# Tuning an antibody Fv against a YcgL domain protein

A loop methionine, touched by both antibody chains, marked the starting site on the target, the YcgL domain-containing protein EDC23_2505 from Thiohalophilus. All structures and binding outcomes here were predicted by computer, and none was measured.

Target: MNAVSCYVYRSRRKPGTYVYLPVENDWSDVPEHIQQILGETEQFLELALTPERQLALCTGADVIAAIQEQGFYLQMPPGDKSVTSL

Starting Fv: VH: QVQLVQSGAEVKKPGASVKVSCKASGYTLTGALFHWVRQAPGQGLEWMGYISYKDGETKYHQNFKDRVTMTRDTSISTAYMELSRLRSDDTAVYYCARQLNIYTAVFGKVYWGQGTTVTVSS VL: DIVMSQSPSSLSASVGDRVTITCKSSQSIGKNFFGYDLFAWYQQKPGKSPKLLIYWAKFRQSGVPDRFSGSGSGTDFTLTISSLQPEDFATYYCQQSSDEATFGQGTKLEIK

Modelled complex:
């Protein structure tokens, strides 16, 4: 499987929150209300991501799947119990 | 393009148990929750509980906690719900639903299985 | 246990009508990390699995027509269909997920 380019942004306003984008500074797939919550962001990291890559809270496969499904991956601080509605 | 495929319809006698399976196709994110919801004929939706796919942690609705067991087998991407000591009023369609957890934030990524009809009759 | 009470239980309306369904919880529901209510609206057609329409009380799920909107907070929530279409004939459920997930009893929408 080929590596997927990822650009990682961190929120100044919400410490511990990161967004992974497949295209540098292209926020078009990120809902506007999420962008407003995050406020100013800064590029923290650029990487070529493989499914096997071990990241601090997830795997490369998790990130790639989220990017394929919704166009970005959002990482919130560990231990957040805020779950999406069922 | 995740799909949830549930096991087939079951006919049970009162006092028996039923175990319904829910297999996810494709990759299952480690933060996923599998919920179980039932619907008796002509009635509303009734939440039964969930299981965390990663660690197997469960939460059951008070009405079911003494009779329900939820498990999962991550090697085959499958969640299970077992209901024991069945009564006729347990006759319902049982749904599994997969909720993506905190790492993808909600954007309409609740996937529902097709439902499993369980009929409990003498 | 948080009880979710929907009103009305059933409703008949014509194509093009504005429809409002309400849901009240017995106590304040929780909020997520972003400060939004852990509250959703589902649509269910006969013989089908439920379909998520609105999440976090006010945000449309992808693919849901913009005639559907949600509002409210705390204990009082509203689903609005601004111009009813024939395909909107269904039963609608509210749902909270603060501690447990619980559904309202449902609102059956029939088209005249």

Numbering runs sequentially along each chain. Antibody residues carry HC (heavy chain) or LC (light chain), and all others belong to the target.

## Trial 1

Serine went in place of HC Ala97, which grazed Leu86, and methionine in place of LC Phe34, which lay against Ile34, Ile37, Leu74 and Met76. Predicted binding hardly changed, and the starting design stayed. The serine made no lasting contact, while the methionine kept all but Leu74, suggesting that this hydrophobic patch did not require a ring.

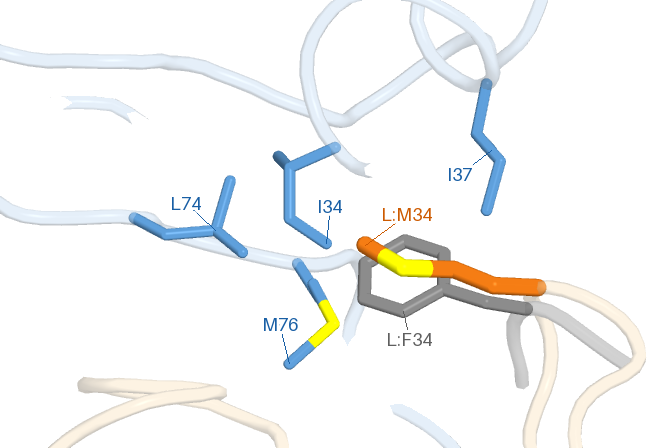
Methionine (orange) in place of LC Phe34 (gray), with target Ile34, Ile37, Leu74 and Met76 (blue). Throughout, dashed lines are the polar contacts of just the one model drawn; a bond that most other predictions lack is treated as absent in the text.

## Trial 2

Leucine was tried in place of HC Ile102, which touched Met76 and Ser82, with methionine in place of HC Tyr103, which touched Leu57. This comparable predicted binder was set aside. The leucine made only glancing contacts, but the methionine still met Leu57, apparently an adequate nonpolar substitute.

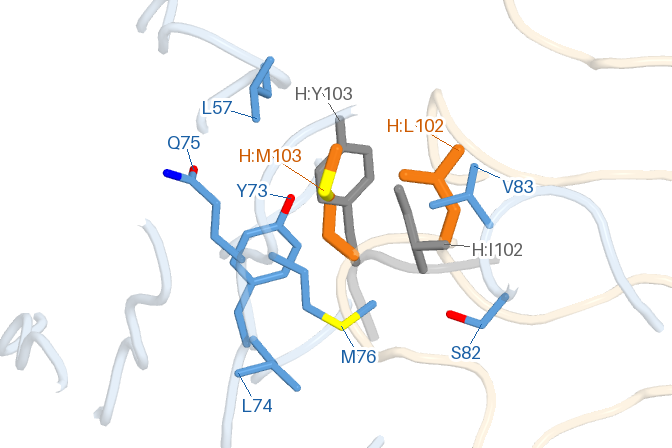
Leucine in place of HC Ile102 and methionine in place of HC Tyr103, near Leu57 and Met76.

## Trial 3

Histidine came in place of HC Thr30, which brushed Asp62, and leucine in place of LC Tyr36, which rested on Ile37. The prediction stayed level, and neither was kept. The histidine only skimmed Thr59 and Asp62, and the shorter leucine scarcely reached Ile37.

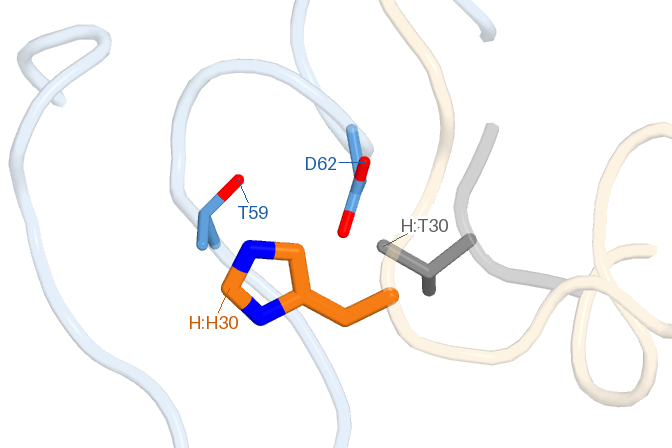
Histidine in place of HC Thr30, near Thr59 and Asp62.

## Trial 4

The mutations were valine in place of HC Leu100, which grazed Glu69 and Thr84, and tryptophan in place of LC Phe39, which had no steady partner. An equivalent predicted binder resulted and was dropped. Neither new side chain engaged the target, which probably explains the indifference.

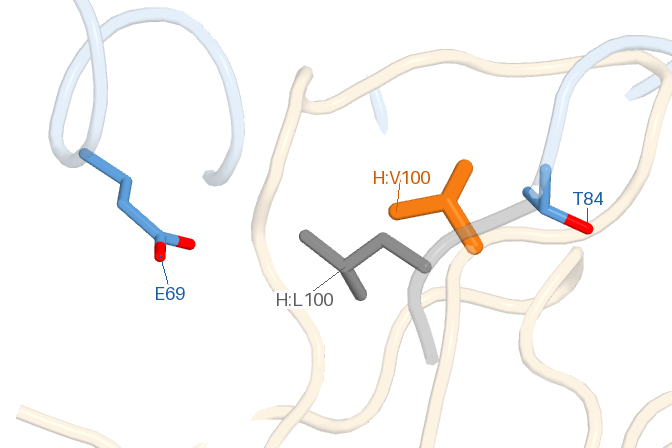
Valine in place of HC Leu100, near Glu69 and Thr84.

## Trial 5

Aspartate went in place of HC Tyr103, the partner of Leu57, and tyrosine in place of LC Trp56, which leaned on Ile34. The variant was a far poorer predicted binder and could not be placed reliably on the target. A charge beside nonpolar Leu57 or a smaller ring over Ile34 could have been responsible.

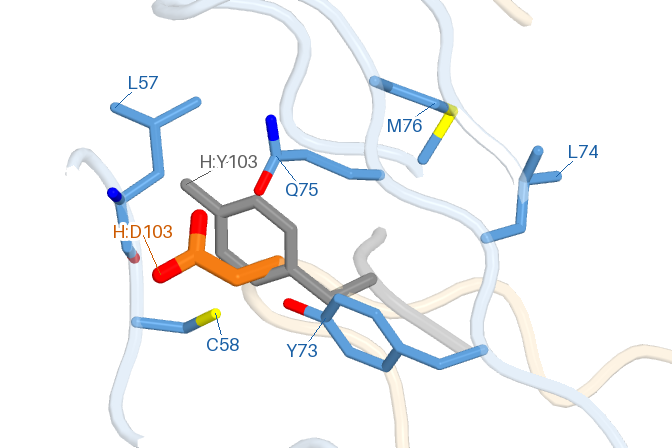
Aspartate in place of HC Tyr103, near Leu57, Tyr73 and Met76.

## Trial 6

Histidine in place of HC Leu29, which contacted Asp62 and Ala65, was paired with tyrosine in place of HC Lys109, which brushed Glu69. Predicted binding was similar, so neither was adopted. The pose shifted, leaving the histidine on Asp62 and the tyrosine without a stable partner.

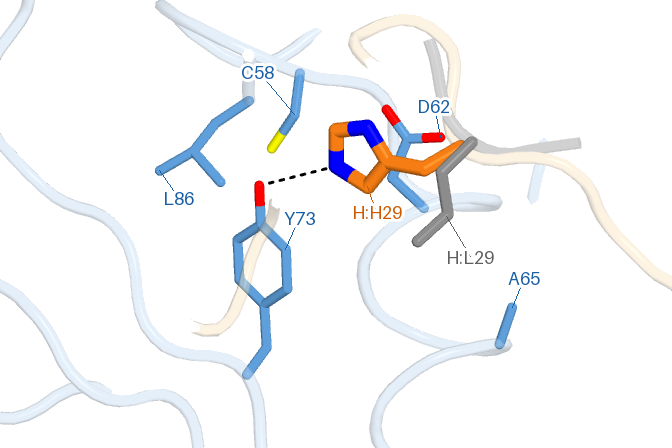
Histidine in place of HC Leu29, near Asp62 and Ala65.

## Trial 7

Arginine came in place of HC Leu100, just within reach of Glu69 and Thr84, and valine in place of HC Thr104, which sat against Tyr73. This gave a poorer predicted binder with no dependable pose. The added bulk and charge, or the lost hydroxyl, may have unsettled CDR-H3.

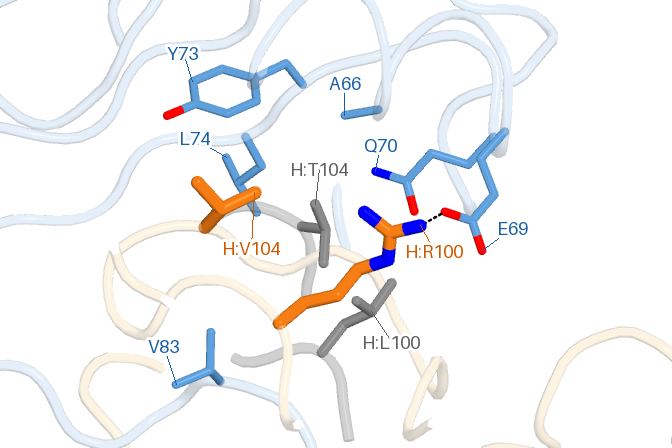
Arginine in place of HC Leu100 and valine in place of HC Thr104, near Glu69 and Tyr73.

## Trial 8

Valine was put in place of HC Asn101, which lacked a steady contact, and phenylalanine in place of HC Thr104, the neighbour of Tyr73. The result was a poorer predicted binder than the start, and its placement was uncertain. Both variants lacking HC Thr104 had suffered, hinting that a small polar residue suited that spot, though neither isolated it.

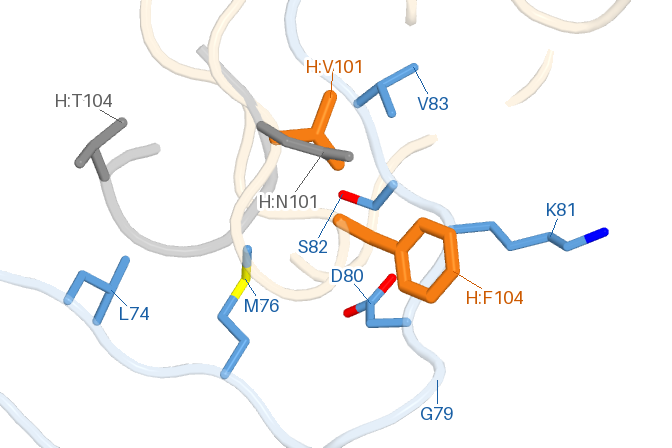
Valine in place of HC Asn101 and phenylalanine in place of HC Thr104, overlaid on the earlier pose near Leu74, Met76 and Val83.

## Trial 9

Phenylalanine went in place of both HC Tyr103, on Leu57, and LC Tyr36, on Ile37. A better predicted binder emerged and became the best design so far. Both rings kept their partners, and HC Phe103 added Pro77, Pro78 and a backbone hydrogen bond to Tyr73. Elsewhere, LC Ser97 gained a hydrogen bond to Ser85. Shedding hydroxyls may have suited these nonpolar surfaces, but neither mutation was tested alone.

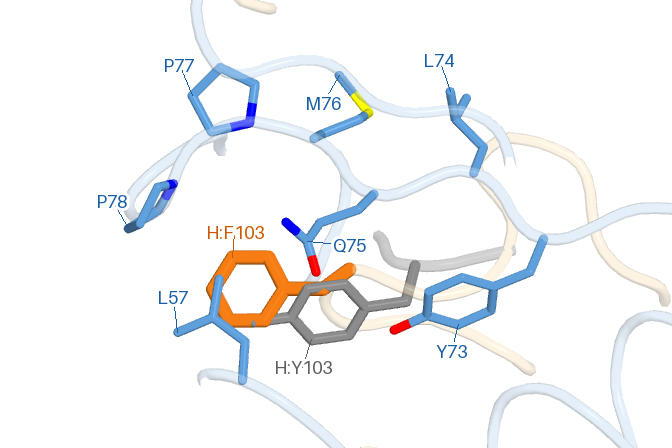
Phenylalanine in place of HC Tyr103, near Leu57, Tyr73, Pro77 and Pro78.

## Trial 10

Serine came in place of HC Asn101, which now grazed Val83, and tyrosine returned in place of HC Phe103, which met Leu57, Tyr73 and both prolines. The predicted binder was about as good and was not kept. The serine brushed Tyr73, and the tyrosine held only Leu57, so the proline contacts alone probably did not explain the previous gain.

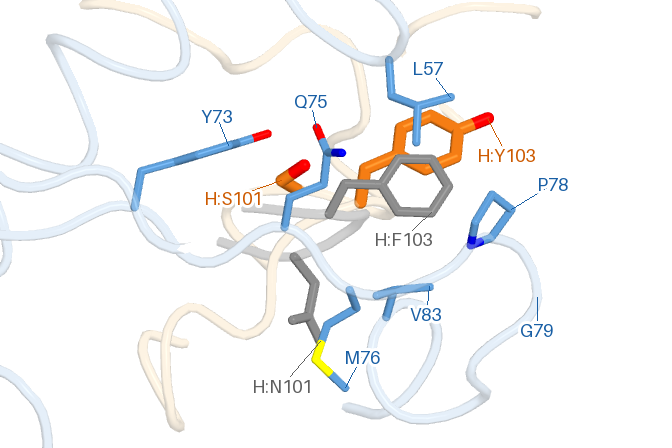
Serine in place of HC Asn101 and tyrosine in place of HC Phe103, near Leu57, Tyr73 and Pro78.

## Trial 11

Leucine was tried in place of LC Phe34, then touching Lys14, Thr17, Ile37 and Met76, with tyrosine in place of LC Phe59, on His33. The pair made a better predicted binder and was carried forward. The leucine kept all but Thr17, and the tyrosine stayed on His33, joined by LC Phe36 and LC Trp56. Fuller aromatic packing around that histidine may have helped.

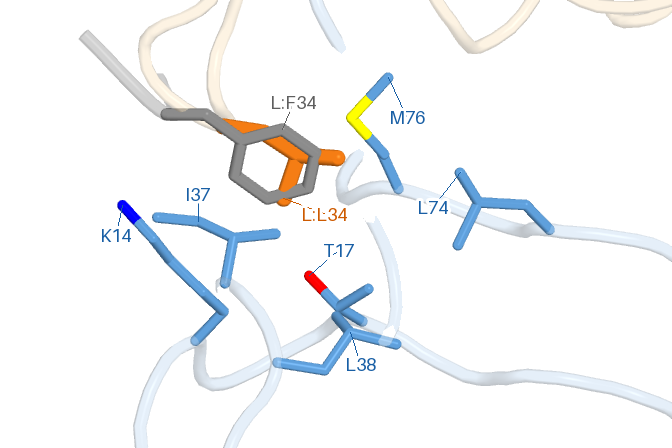
Leucine in place of LC Phe34, near Lys14, Thr17, Ile37 and Met76.

## Trial 12

Asparagine went in place of both LC Tyr59, on His33, and LC Ser97, hydrogen-bonded to Ser85. This was a poorer predicted binder than the best design so far. LC Asn59 only skimmed His33, LC Asn97 touched Ser85 without bonding, and LC Tyr55 lost its hydrogen bond to His33. Any of these losses could have mattered.

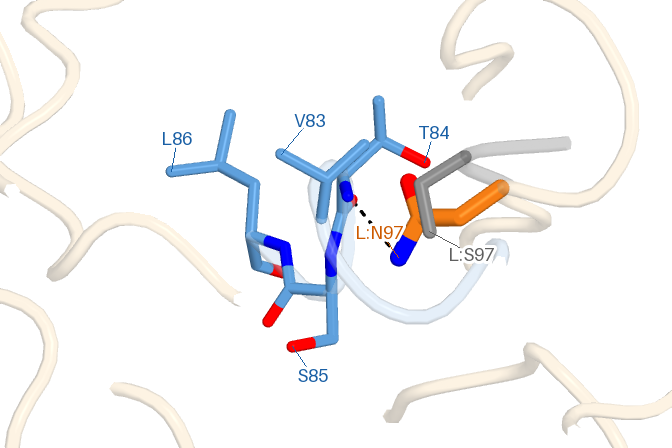
Asparagine in place of LC Ser97, near Thr84, Ser85 and Leu86.

## Trial 13

Arginine in place of HC Lys54, which had no lasting contact, accompanied tyrosine in place of LC Phe33, which lay against Lys14, Met76 and Pro77. Both were kept, having yielded a better predicted binder. The arginine stayed unengaged, whereas the tyrosine hydrogen-bonded to the backbone of Pro15 and, through its own backbone, to Asp80. The new hydroxyl was a plausible contributor, though it was not isolated.

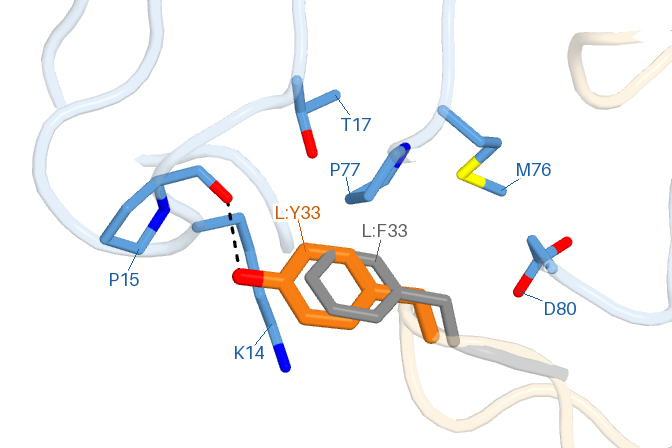
Tyrosine in place of LC Phe33, near Lys14, Pro15, Pro77 and Asp80.

## Trial 14

Valine came in place of HC Ile102, which grazed Val83, and tyrosine in place of HC Phe107, which met Ile34 and Phe72. Predicted binding held steady, and neither was retained. The valine gave up a marginal contact, and the tyrosine exchanged Ile34 for Pro31, seemingly an even trade.

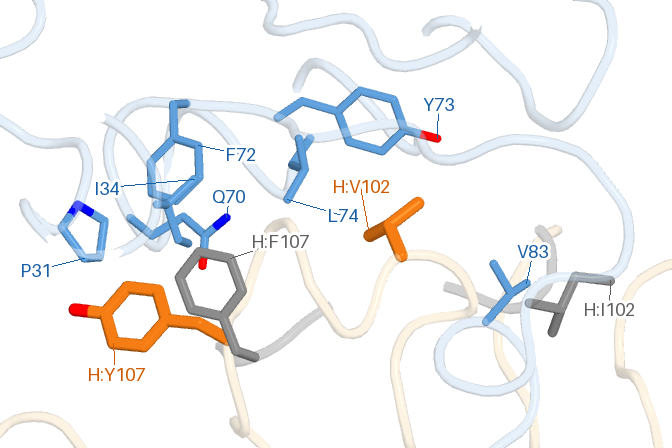
Valine in place of HC Ile102 and tyrosine in place of HC Phe107, near Pro31, Phe72 and Val83.

## Trial 15

Arginine went in place of HC Gln99, hydrogen-bonded to the backbone of Ser85, and glycine in place of HC Val106, which brushed Ser82. As a better predicted binder, this became the best design so far. The arginine lay against Leu86, the glycine grazed Ser85, and HC Ile102 settled on Val83. A longer side chain and a more flexible loop may together have accommodated the target's tail.

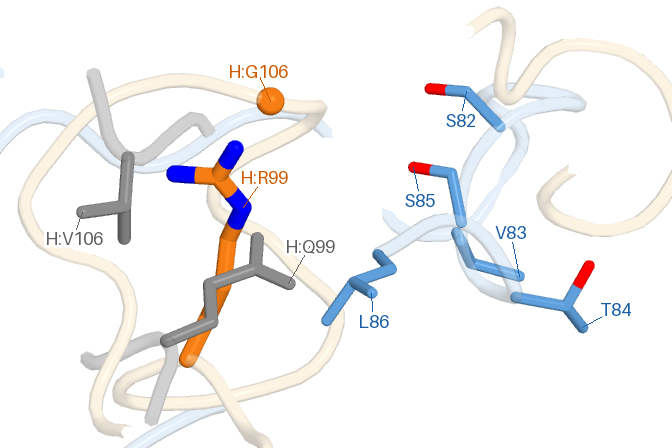
Arginine in place of HC Gln99 and glycine in place of HC Val106, near Ser82 through Leu86.

## Trial 16

Leucine was put in place of HC Tyr111, by then scarcely reaching Glu69, and phenylalanine in place of LC Tyr59, on His33. They produced a poorer predicted binder and were discarded. The leucine found no partner and the phenylalanine still met His33, so direct contacts explained little. The cost may have been indirect, since HC Asn101 lost a hydrogen bond to Tyr73.

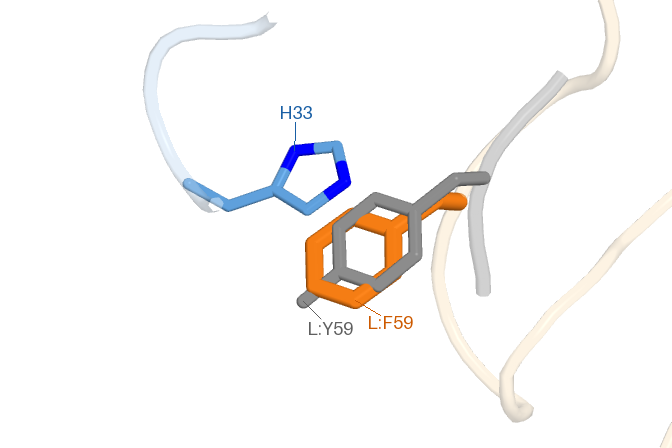
Phenylalanine in place of LC Tyr59, beside His33.

## Trial 17

Phenylalanine came in place of HC Leu29, on Asp62, and tryptophan in place of LC Tyr55, a framework residue that touched and hydrogen-bonded to His33. The outcome was a far poorer predicted binder. Although the phenylalanine added Ala65 and Ala66, the tryptophan lost His33 entirely, perhaps because its larger ring lacked the bonding hydroxyl.

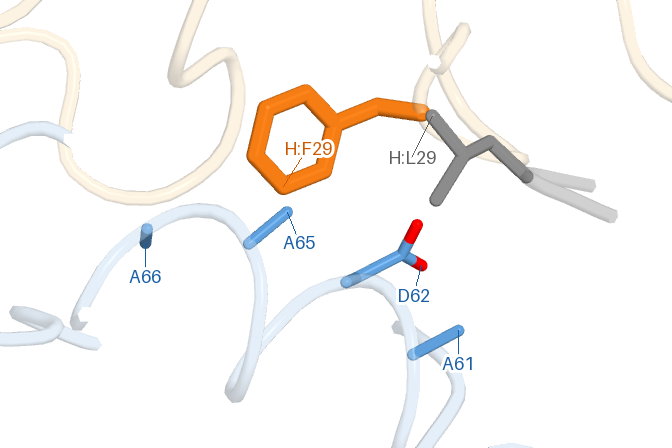
Phenylalanine in place of HC Leu29, near Asp62, Ala65 and Ala66.

## What the predictions favored

The overall best design came from trial 15 and also carried the mutations of trials 9, 11 and 13. It was a far better predicted binder than the start, with a confidently modelled interface.

Final Fv: VH: QVQLVQSGAEVKKPGASVKVSCKASGYTLTGALFHWVRQAPGQGLEWMGYISYRDGETKYHQNFKDRVTMTRDTSISTAYMELSRLRSDDTAVYYCARRLNIFTAGFGKVYWGQGTTVTVSS VL: DIVMSQSPSSLSASVGDRVTITCKSSQSIGKNYLGFDLFAWYQQKPGKSPKLLIYWAKYRQSGVPDRFSGSGSGTDFTLTISSLQPEDFATYYCQQSSDEATFGQGTKLEIK

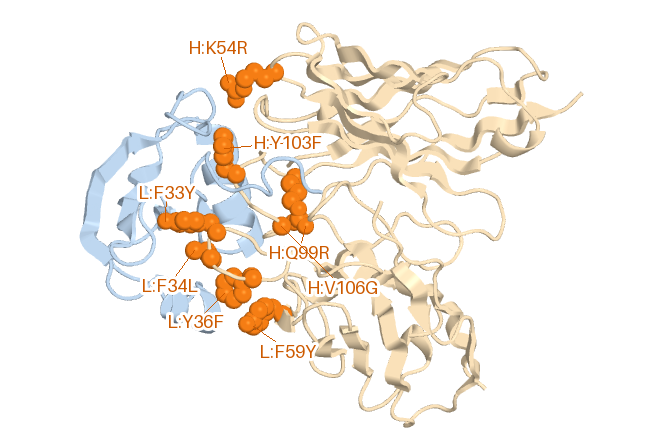
The final complex, with the target pale blue, the antibody pale orange and mutated side chains as orange spheres.

On the light chain, the predictions favored aromatic rings around His33: LC Phe36, LC Trp56, LC Tyr59 and the hydrogen-bonding LC Tyr55. They also favored a hydrophobic residue such as LC Leu34 over Ile37 and Met76, and a hydroxyl-bearing ring, LC Tyr33, reaching the Pro15 backbone.

On the heavy chain, they favored an uncharged, hydrophobic HC 103 against Leu57, an aromatic HC 107 against Phe72, threonine at HC 104, and HC Arg99 with HC Gly106 along the tail.

The changes to avoid, each tested only within a pair, were aspartate at HC 103, arginine at HC 100, nonpolar residues at HC 104, leucine at HC 111, asparagine at LC 59 or LC 97, and resizing the rings at LC 55 or LC 56.